# Minibinder mutations against a eukaryotic peptidyl-tRNA hydrolase

Target, peptidyl-tRNA hydrolase: MPPKNAVLVMYVVLRRDLLTELKWPIGALVAQACHASTAVLWTHKDDSSTVDYMANMGSMRKVLLEVKNEQELKSISDTLISQKIDHNLWIEQPENIATCIALKPYPRNDVQPFLKHLSLFS

Starting minibinder: MLEYLKKLFEAYTEHMLDPENAVKFKKKFGALLAEVEKIKDPKEKEAAERKVLVAMTAEGHANKPV

Here is the predicted structure of the unmutated complex.
């Protein structure tokens, strides 16, 4: 049986409407992904998948996906909660709106079924 | 929506990194919010509020710590 390494990936889900409707500058969008990613890694810093992901720092992989708006972003968070999938839903201040989800590092196949309907943020 | 916009206005002006940008921002959006407050037609007021929301959050995010 061939050896298998579970490739750990962080999925990040970012609202497209921050760019297209609210006209946030690109730097502000990038910061949302940084906020969510930093928060989820720190919150789960002792989890084995997080430790393993960070131990292979030169090969950290993220997949950035888009959703249309805040409602769809929150719906994804609700699904992840129901499936007990660790993530951070970033709430940006002062606007008090959800902007971005970052999942804890997971093997792709453990989380991909819940995210497969989303397009890459391009 | 007007009360939410006023709250954002105060937060952005309070936390802007550049004091000169904060003065310009306060002058521009303070005037716009005052004009929106005078609108009596509910549909016109909502349209104006949305325009201010978009412009203010775009400029507010360009000038605040992220």

All structures and outcomes here are computed, by predicting each complex and assessing its interface, and none is measured.

## Helix 1, helix 3 and the tail

The first mutant combines p.Val54Met and p.Ala58Leu in binder helix 3 with p.Val66Leu at the tip of the tail. There is reason to expect that these mutations make binding to the target weaker. The starting design, which serves as the parent, has no reliable placement on the target, and neither does the mutant. Larger hydrophobic side chains at these positions fail to settle it, and there are no dependable contacts to explain the decline.

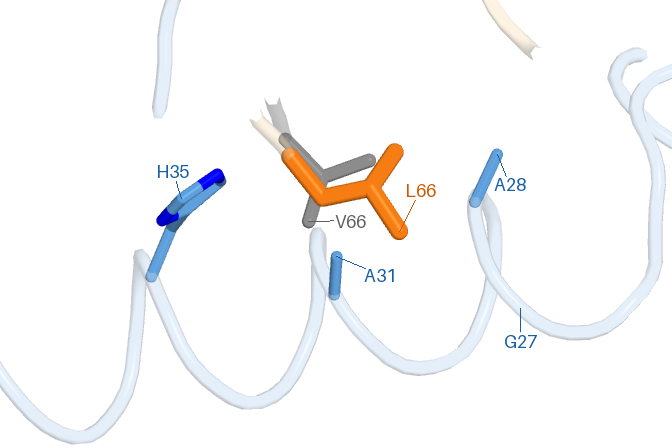
The p.Val66Leu site near target Gly27, Ala28, Ala31 and His35, with the old side chain in gray, the new one in orange and target residues in blue. Dashes in these pictures mark polar contacts in a single prediction; only those that persist from model to model count as bonds in the text.

With p.Ala11Ile in helix 1, predicted affinity goes down. A methyl group becomes a bulky, β-branched side chain that is less comfortable in a helix. That may contribute, but the binder's position is too uncertain to identify a clash.

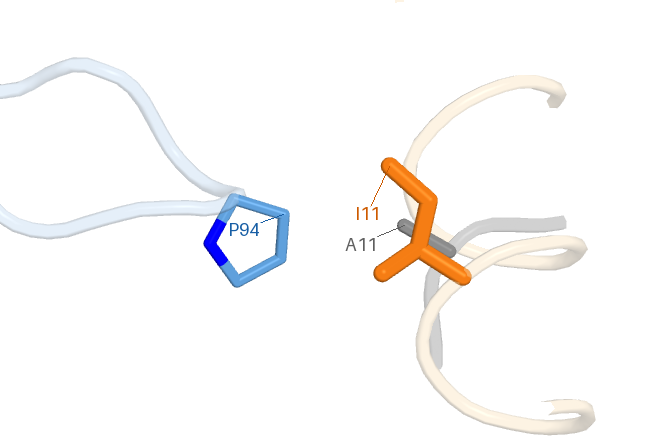
The p.Ala11Ile site beside target Pro94.

Next come p.Tyr12Met in helix 1 and p.His61Tyr in helix 3. Judged against the parent, this mutant's predicted hold on the target is looser. One position gives up an aromatic ring and its hydroxyl, while the other gains a larger ring. The docking stays unresolved, and the two effects cannot be separated.

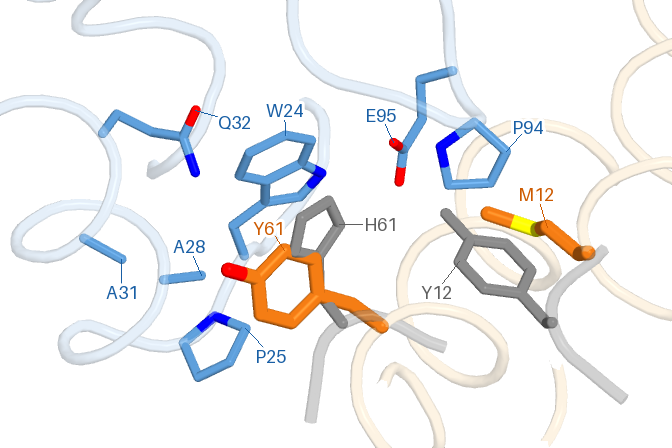
The p.His61Tyr and p.Tyr12Met sites with target residues including Trp24, Ala28, Pro94 and Glu95.

Carrying p.Leu8Trp in helix 1, p.Arg50Leu in helix 3 and p.Lys64His in the tail, the modelled complex appears less stable than the parent's. The mutant adds a large ring and gives up two positively charged side chains. It too lacks a trustworthy orientation, so no particular contact can be blamed.

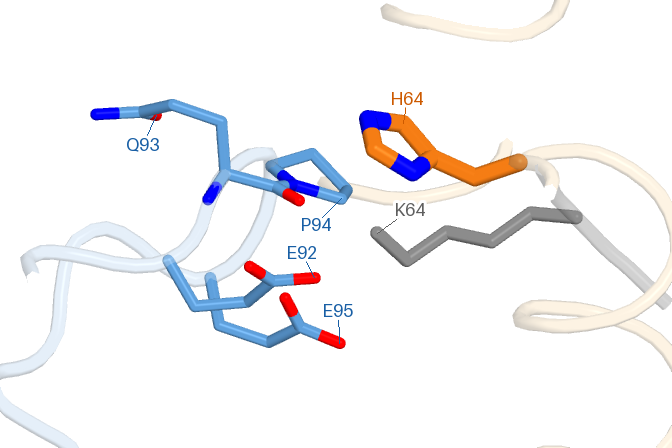
The p.Lys64His site near target Glu92, Gln93, Pro94 and Glu95.

There is reason to expect that p.Val54Asp, in helix 3, weakens binding. Aspartate replaces a hydrophobic side chain with a charge that is costly to bury, though with no settled complex the cause remains open. The starting design is still the parent.

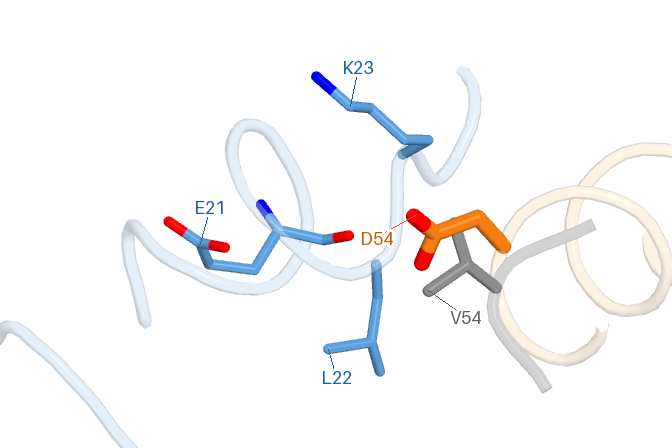
The p.Val54Asp site near target Glu21, Leu22 and Lys23.

## Around target Trp24 and the Glu92–Glu95 segment

For p.His61Gln, in helix 3, predicted affinity goes up. Where the histidine version has no defined binding mode, this mutant does. Binder Gln61 rests against target Trp24 and Ala28 and hydrogen bonds to target Glu92 and Glu95. Its flexible stem can lie along a nonpolar surface while its amide donates hydrogen bonds to carboxylates, a combination that plausibly suits this spot better than a rigid ring. This mutant becomes the parent.

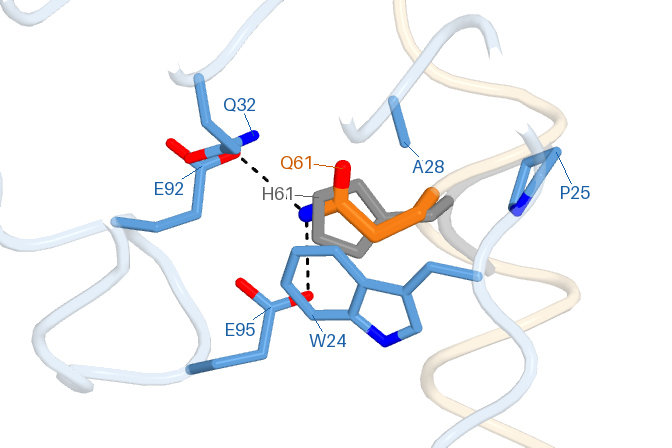
The p.His61Gln site with target Trp24, Pro25, Ala28, Gln32, Glu92 and Glu95.

One helical turn away is p.Thr57Leu. Compared with the parent, this mutant is predicted to hold the target more loosely. Binder Thr57 hydrogen bonds to target Trp24 and fits against both Trp24 and Glu95. Leucine is larger and has no hydroxyl, and with it the binder loses its defined placement. The site seems to need a compact polar side chain.

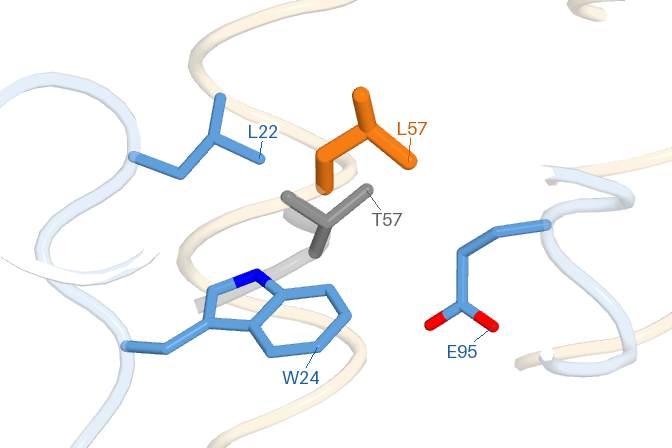
The p.Thr57Leu site with target Leu22, Trp24 and Glu95.

Carrying p.Tyr4Arg in helix 1, the modelled complex appears less stable than the parent's. Binder Tyr4 lies against target Glu95 and hydrogen bonds to its backbone. Arginine might seem a natural partner for a glutamate, yet the docking becomes uncertain again. A flexible charged chain apparently cannot substitute for a ring that holds a hydroxyl in position.

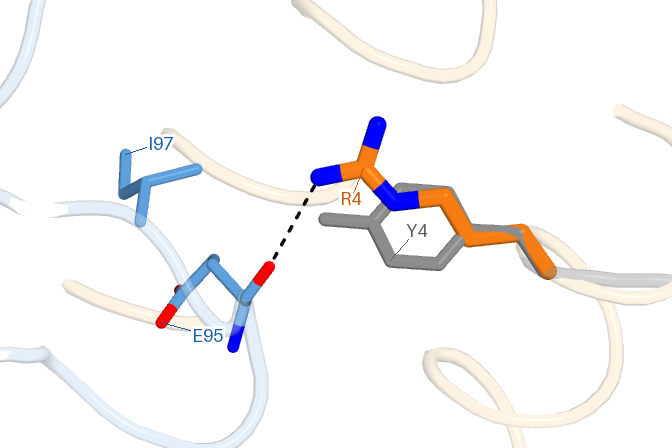
The p.Tyr4Arg site with target Glu95 and Ile97.

There is reason to expect that p.Met16Tyr, in helix 1, makes binding much stronger. Binder Met16 makes no lasting contact with the target, whereas Tyr16 leans on target Gln93 and Pro94. Aromatic rings pair well with proline, so the tyrosine probably extends the binder's cover of this loop.

Helix 3 also changes its contacts. Binder Arg50 gains a salt bridge to target Glu21, and binder Gln61 trades its contact with target Ala28 for closer contact with Glu92. Some of the gain may therefore come from a reseating of the whole binder. The mutation is kept, and the parent now has both Gln61 and Tyr16.

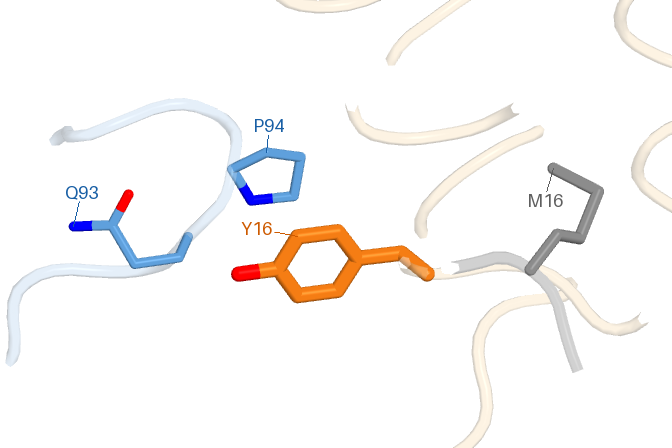
The p.Met16Tyr site with target Gln93 and Pro94, the old binder laid onto the new pose.

For p.Tyr4Phe, predicted affinity goes down sharply. The ring of binder Phe4 still sits against target Glu95, but the hydrogen bond to that residue's backbone is gone. Since the two side chains differ only by a hydroxyl, this bond looks like a major anchor that the ring alone cannot replace.

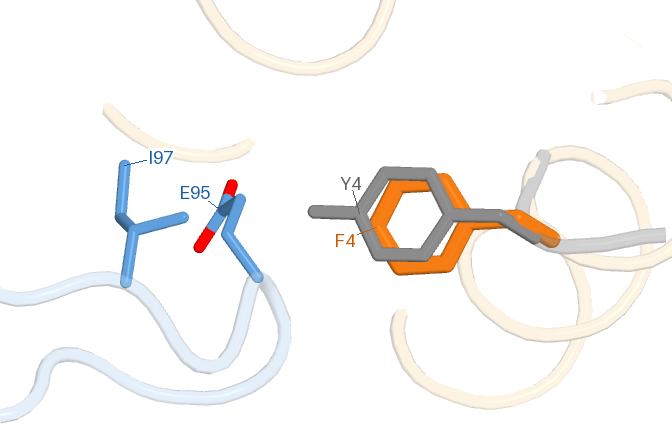
The p.Tyr4Phe site with target Glu95 and Ile97.

Judged against the parent, the p.Thr57Ile mutant's predicted hold is far looser. Isoleucine keeps threonine's β-branching but cannot hydrogen bond to target Trp24, and the binder again has no dependable position. Leucine and isoleucine both remove the hydroxyl and add bulk, so either change, or both, could be responsible.

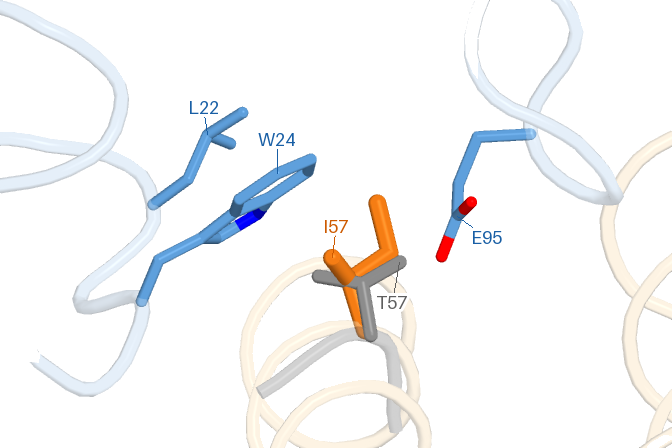
The p.Thr57Ile site with target Leu22, Trp24 and Glu95.

## The periphery of the interface

Carrying p.Phe9Asn in helix 1 and p.Pro65Asp in the tail, the modelled complex appears more stable than the parent's. Neither position keeps in contact with the target before or after mutation, although binder Gln61 regains its contact with target Ala28. Replacing a large hydrophobic ring and a rigid proline with small polar residues could alter how the helices and tail settle. That is only an inference, and neither mutation can be credited alone. Both pass into the parent.

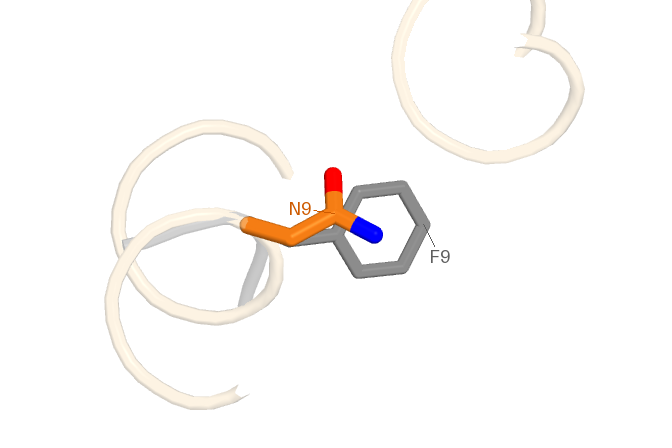
The p.Phe9Asn site, with no target residue close enough to be drawn.

The next mutant has p.Glu10Lys in helix 1, p.Asp18Ser in the following loop and p.Val23Ala in helix 2. There is reason to expect that together they strengthen binding. Old and new side chains alike stay clear of steady target contact, so contacts do not explain the gain. The binder becomes more positive, which might suit a site bearing target Glu21, Glu92 and Glu95, and alanine favors a helix more than valine does. All three mutations are carried forward as the new parent.

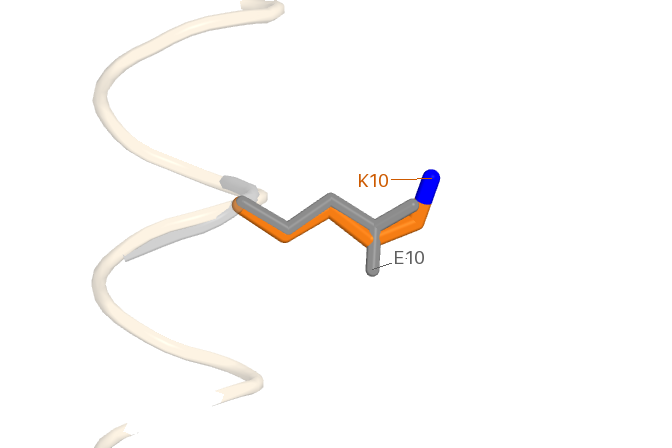
The p.Glu10Lys site, with no target residue within drawing range.

## Facing target Pro94, Glu95 and the Lys23–Pro25 loop

With p.Leu8Ala in helix 1, predicted affinity goes down. Binder Leu8 nestles against target Pro94 and Glu95, while alanine only grazes Pro94. The shorter side chain probably leaves a gap over the proline ring and the nonpolar stem of the glutamate.

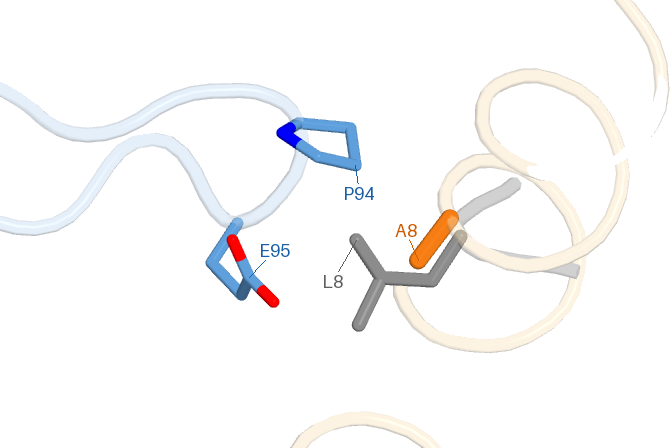
The p.Leu8Ala site with target Pro94 and Glu95.

Set against the parent, the p.Ala58Ser mutant's predicted hold is neither appreciably firmer nor looser. Binder Ala58, in helix 3, only brushes target Leu22, Lys23, Trp24 and Pro25. Serine adds a hydrogen bond to the backbone of target Lys23, but the cost of taking its hydroxyl out of water, along with a lower helix propensity, may cancel the benefit. The parent keeps alanine.

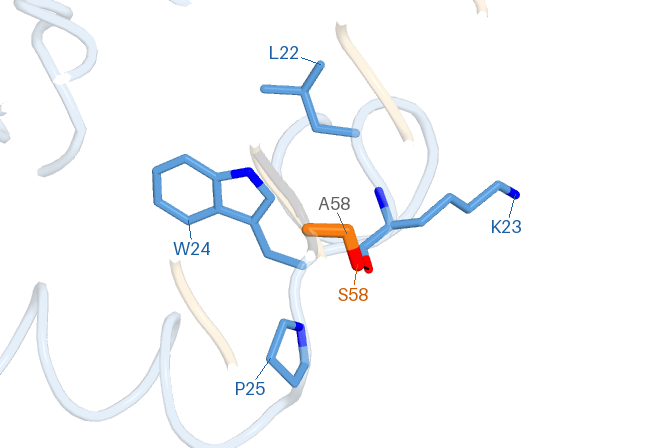
The p.Ala58Ser site with target Leu22, Lys23, Trp24 and Pro25.

Carrying p.Tyr4Phe and p.Leu8Gln, both in helix 1, the modelled complex appears far less stable than the parent's. Binder Gln8 keeps leucine's contacts with target Pro94 and Glu95 and adds hydrogen bonds to their backbone. Binder Phe4, however, loses tyrosine's hydrogen bond and hardly reaches Glu95. In helix 3, Thr57 no longer fits snugly against target Trp24, and Gln61 leaves target Ala28.

The new bonds do not rescue the complex. Since p.Tyr4Phe alone causes a large predicted loss in an earlier parent, it is the likely main cause, and the effect of Gln8 by itself is unknown.

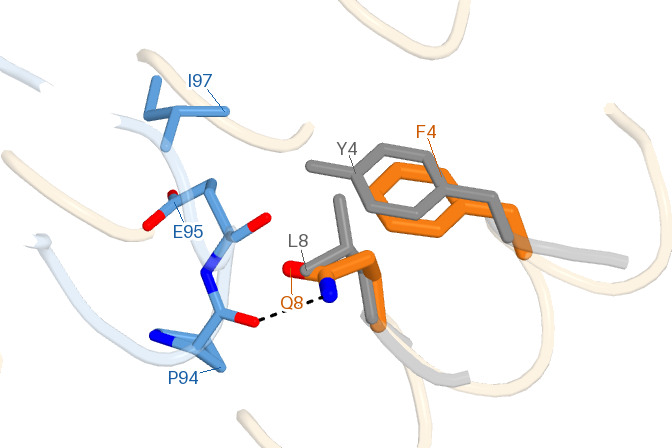
The p.Leu8Gln and p.Tyr4Phe sites with target Pro94, Glu95 and Ile97.

There is reason to expect that p.Tyr4Phe paired with p.Ala62Gly, in helix 3, makes binding much weaker. Binder Phe4 remains against target Glu95 without the backbone hydrogen bond. Binder residue 62 just skims target Pro25 as either alanine or glycine, while binder Leu53 loses target Leu22 and Gln61 loses target Ala28. Glycine may loosen the end of the helix, but the missing hydroxyl could account for the drop without it.

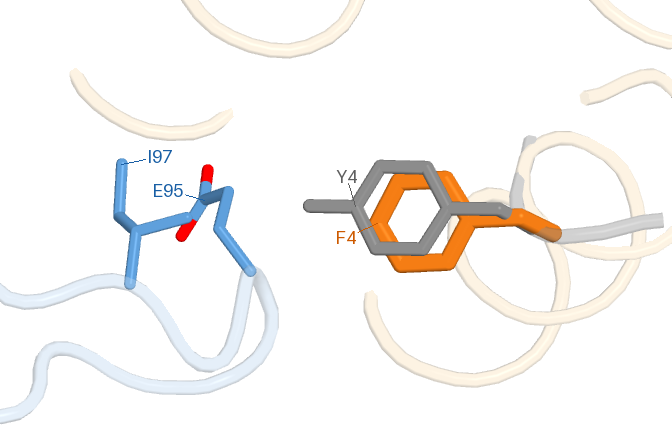
The p.Tyr4Phe site in the mutant that also carries p.Ala62Gly, with target Glu95 and Ile97.

## What the target asks of a binder

The best design overall carries p.Phe9Asn, p.Glu10Lys, p.Met16Tyr, p.Asp18Ser, p.Val23Ala, p.His61Gln and p.Pro65Asp. It is predicted to bind far better than the starting design, through a confidently modelled interface.

Final minibinder: MLEYLKKLNKAYTEHYLSPENAAKFKKKFGALLAEVEKIKDPKEKEAAERKVLVAMTAEGQANKDV

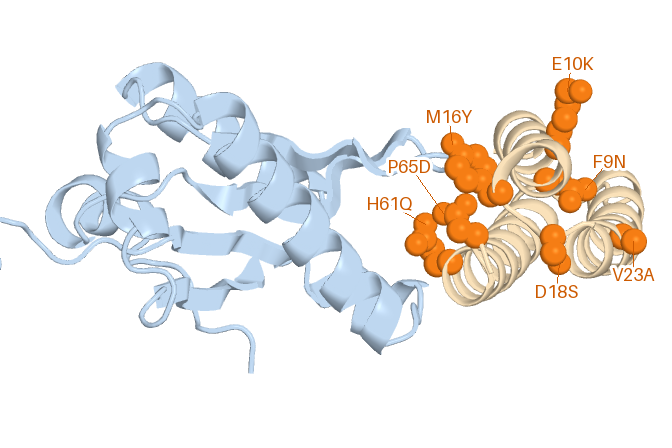
The whole final complex, with the target in pale blue, the binder in pale orange and side chains that differ from the start as orange spheres.

The predictions favor a binder that covers target Pro94 and Glu95 with helix 1. Position 4 calls for tyrosine, whose hydroxyl reaches the Glu95 backbone, and position 8 for a side chain long enough to meet both residues, such as leucine. Binder Ala11, Tyr12 and Tyr16 surround Pro94, with Tyr12 also hydrogen bonding to Glu95. At position 16, tyrosine is strongly preferred to methionine.

On helix 3, they favor compact, polar Thr57 against target Trp24, and Gln61 linking Trp24 and Ala28 to the carboxylates of Glu92 and Glu95. Hydrophobic binder Leu53 and Val54 meet target Leu22, and Val54 also meets Lys23. Positive charges flank the site: binder Arg50 pairs with target Glu21, and binder Lys64 pairs with Glu92 while hydrogen bonding to the Gln93 backbone. The flanking charges, Leu53 and Tyr12 are never mutated alone, so their importance is inferred from the modelled structure.

The predictions argue most firmly against removing the hydroxyl of Tyr4 or placing a larger hydrophobic residue at 57. They also disfavor alanine at 8 and, in the poorly docked starting design, isoleucine at 11 and aspartate at 54. An extra hydrogen bond, as from serine at 58, need not improve predicted binding, while groups of mutations away from the contact surface can.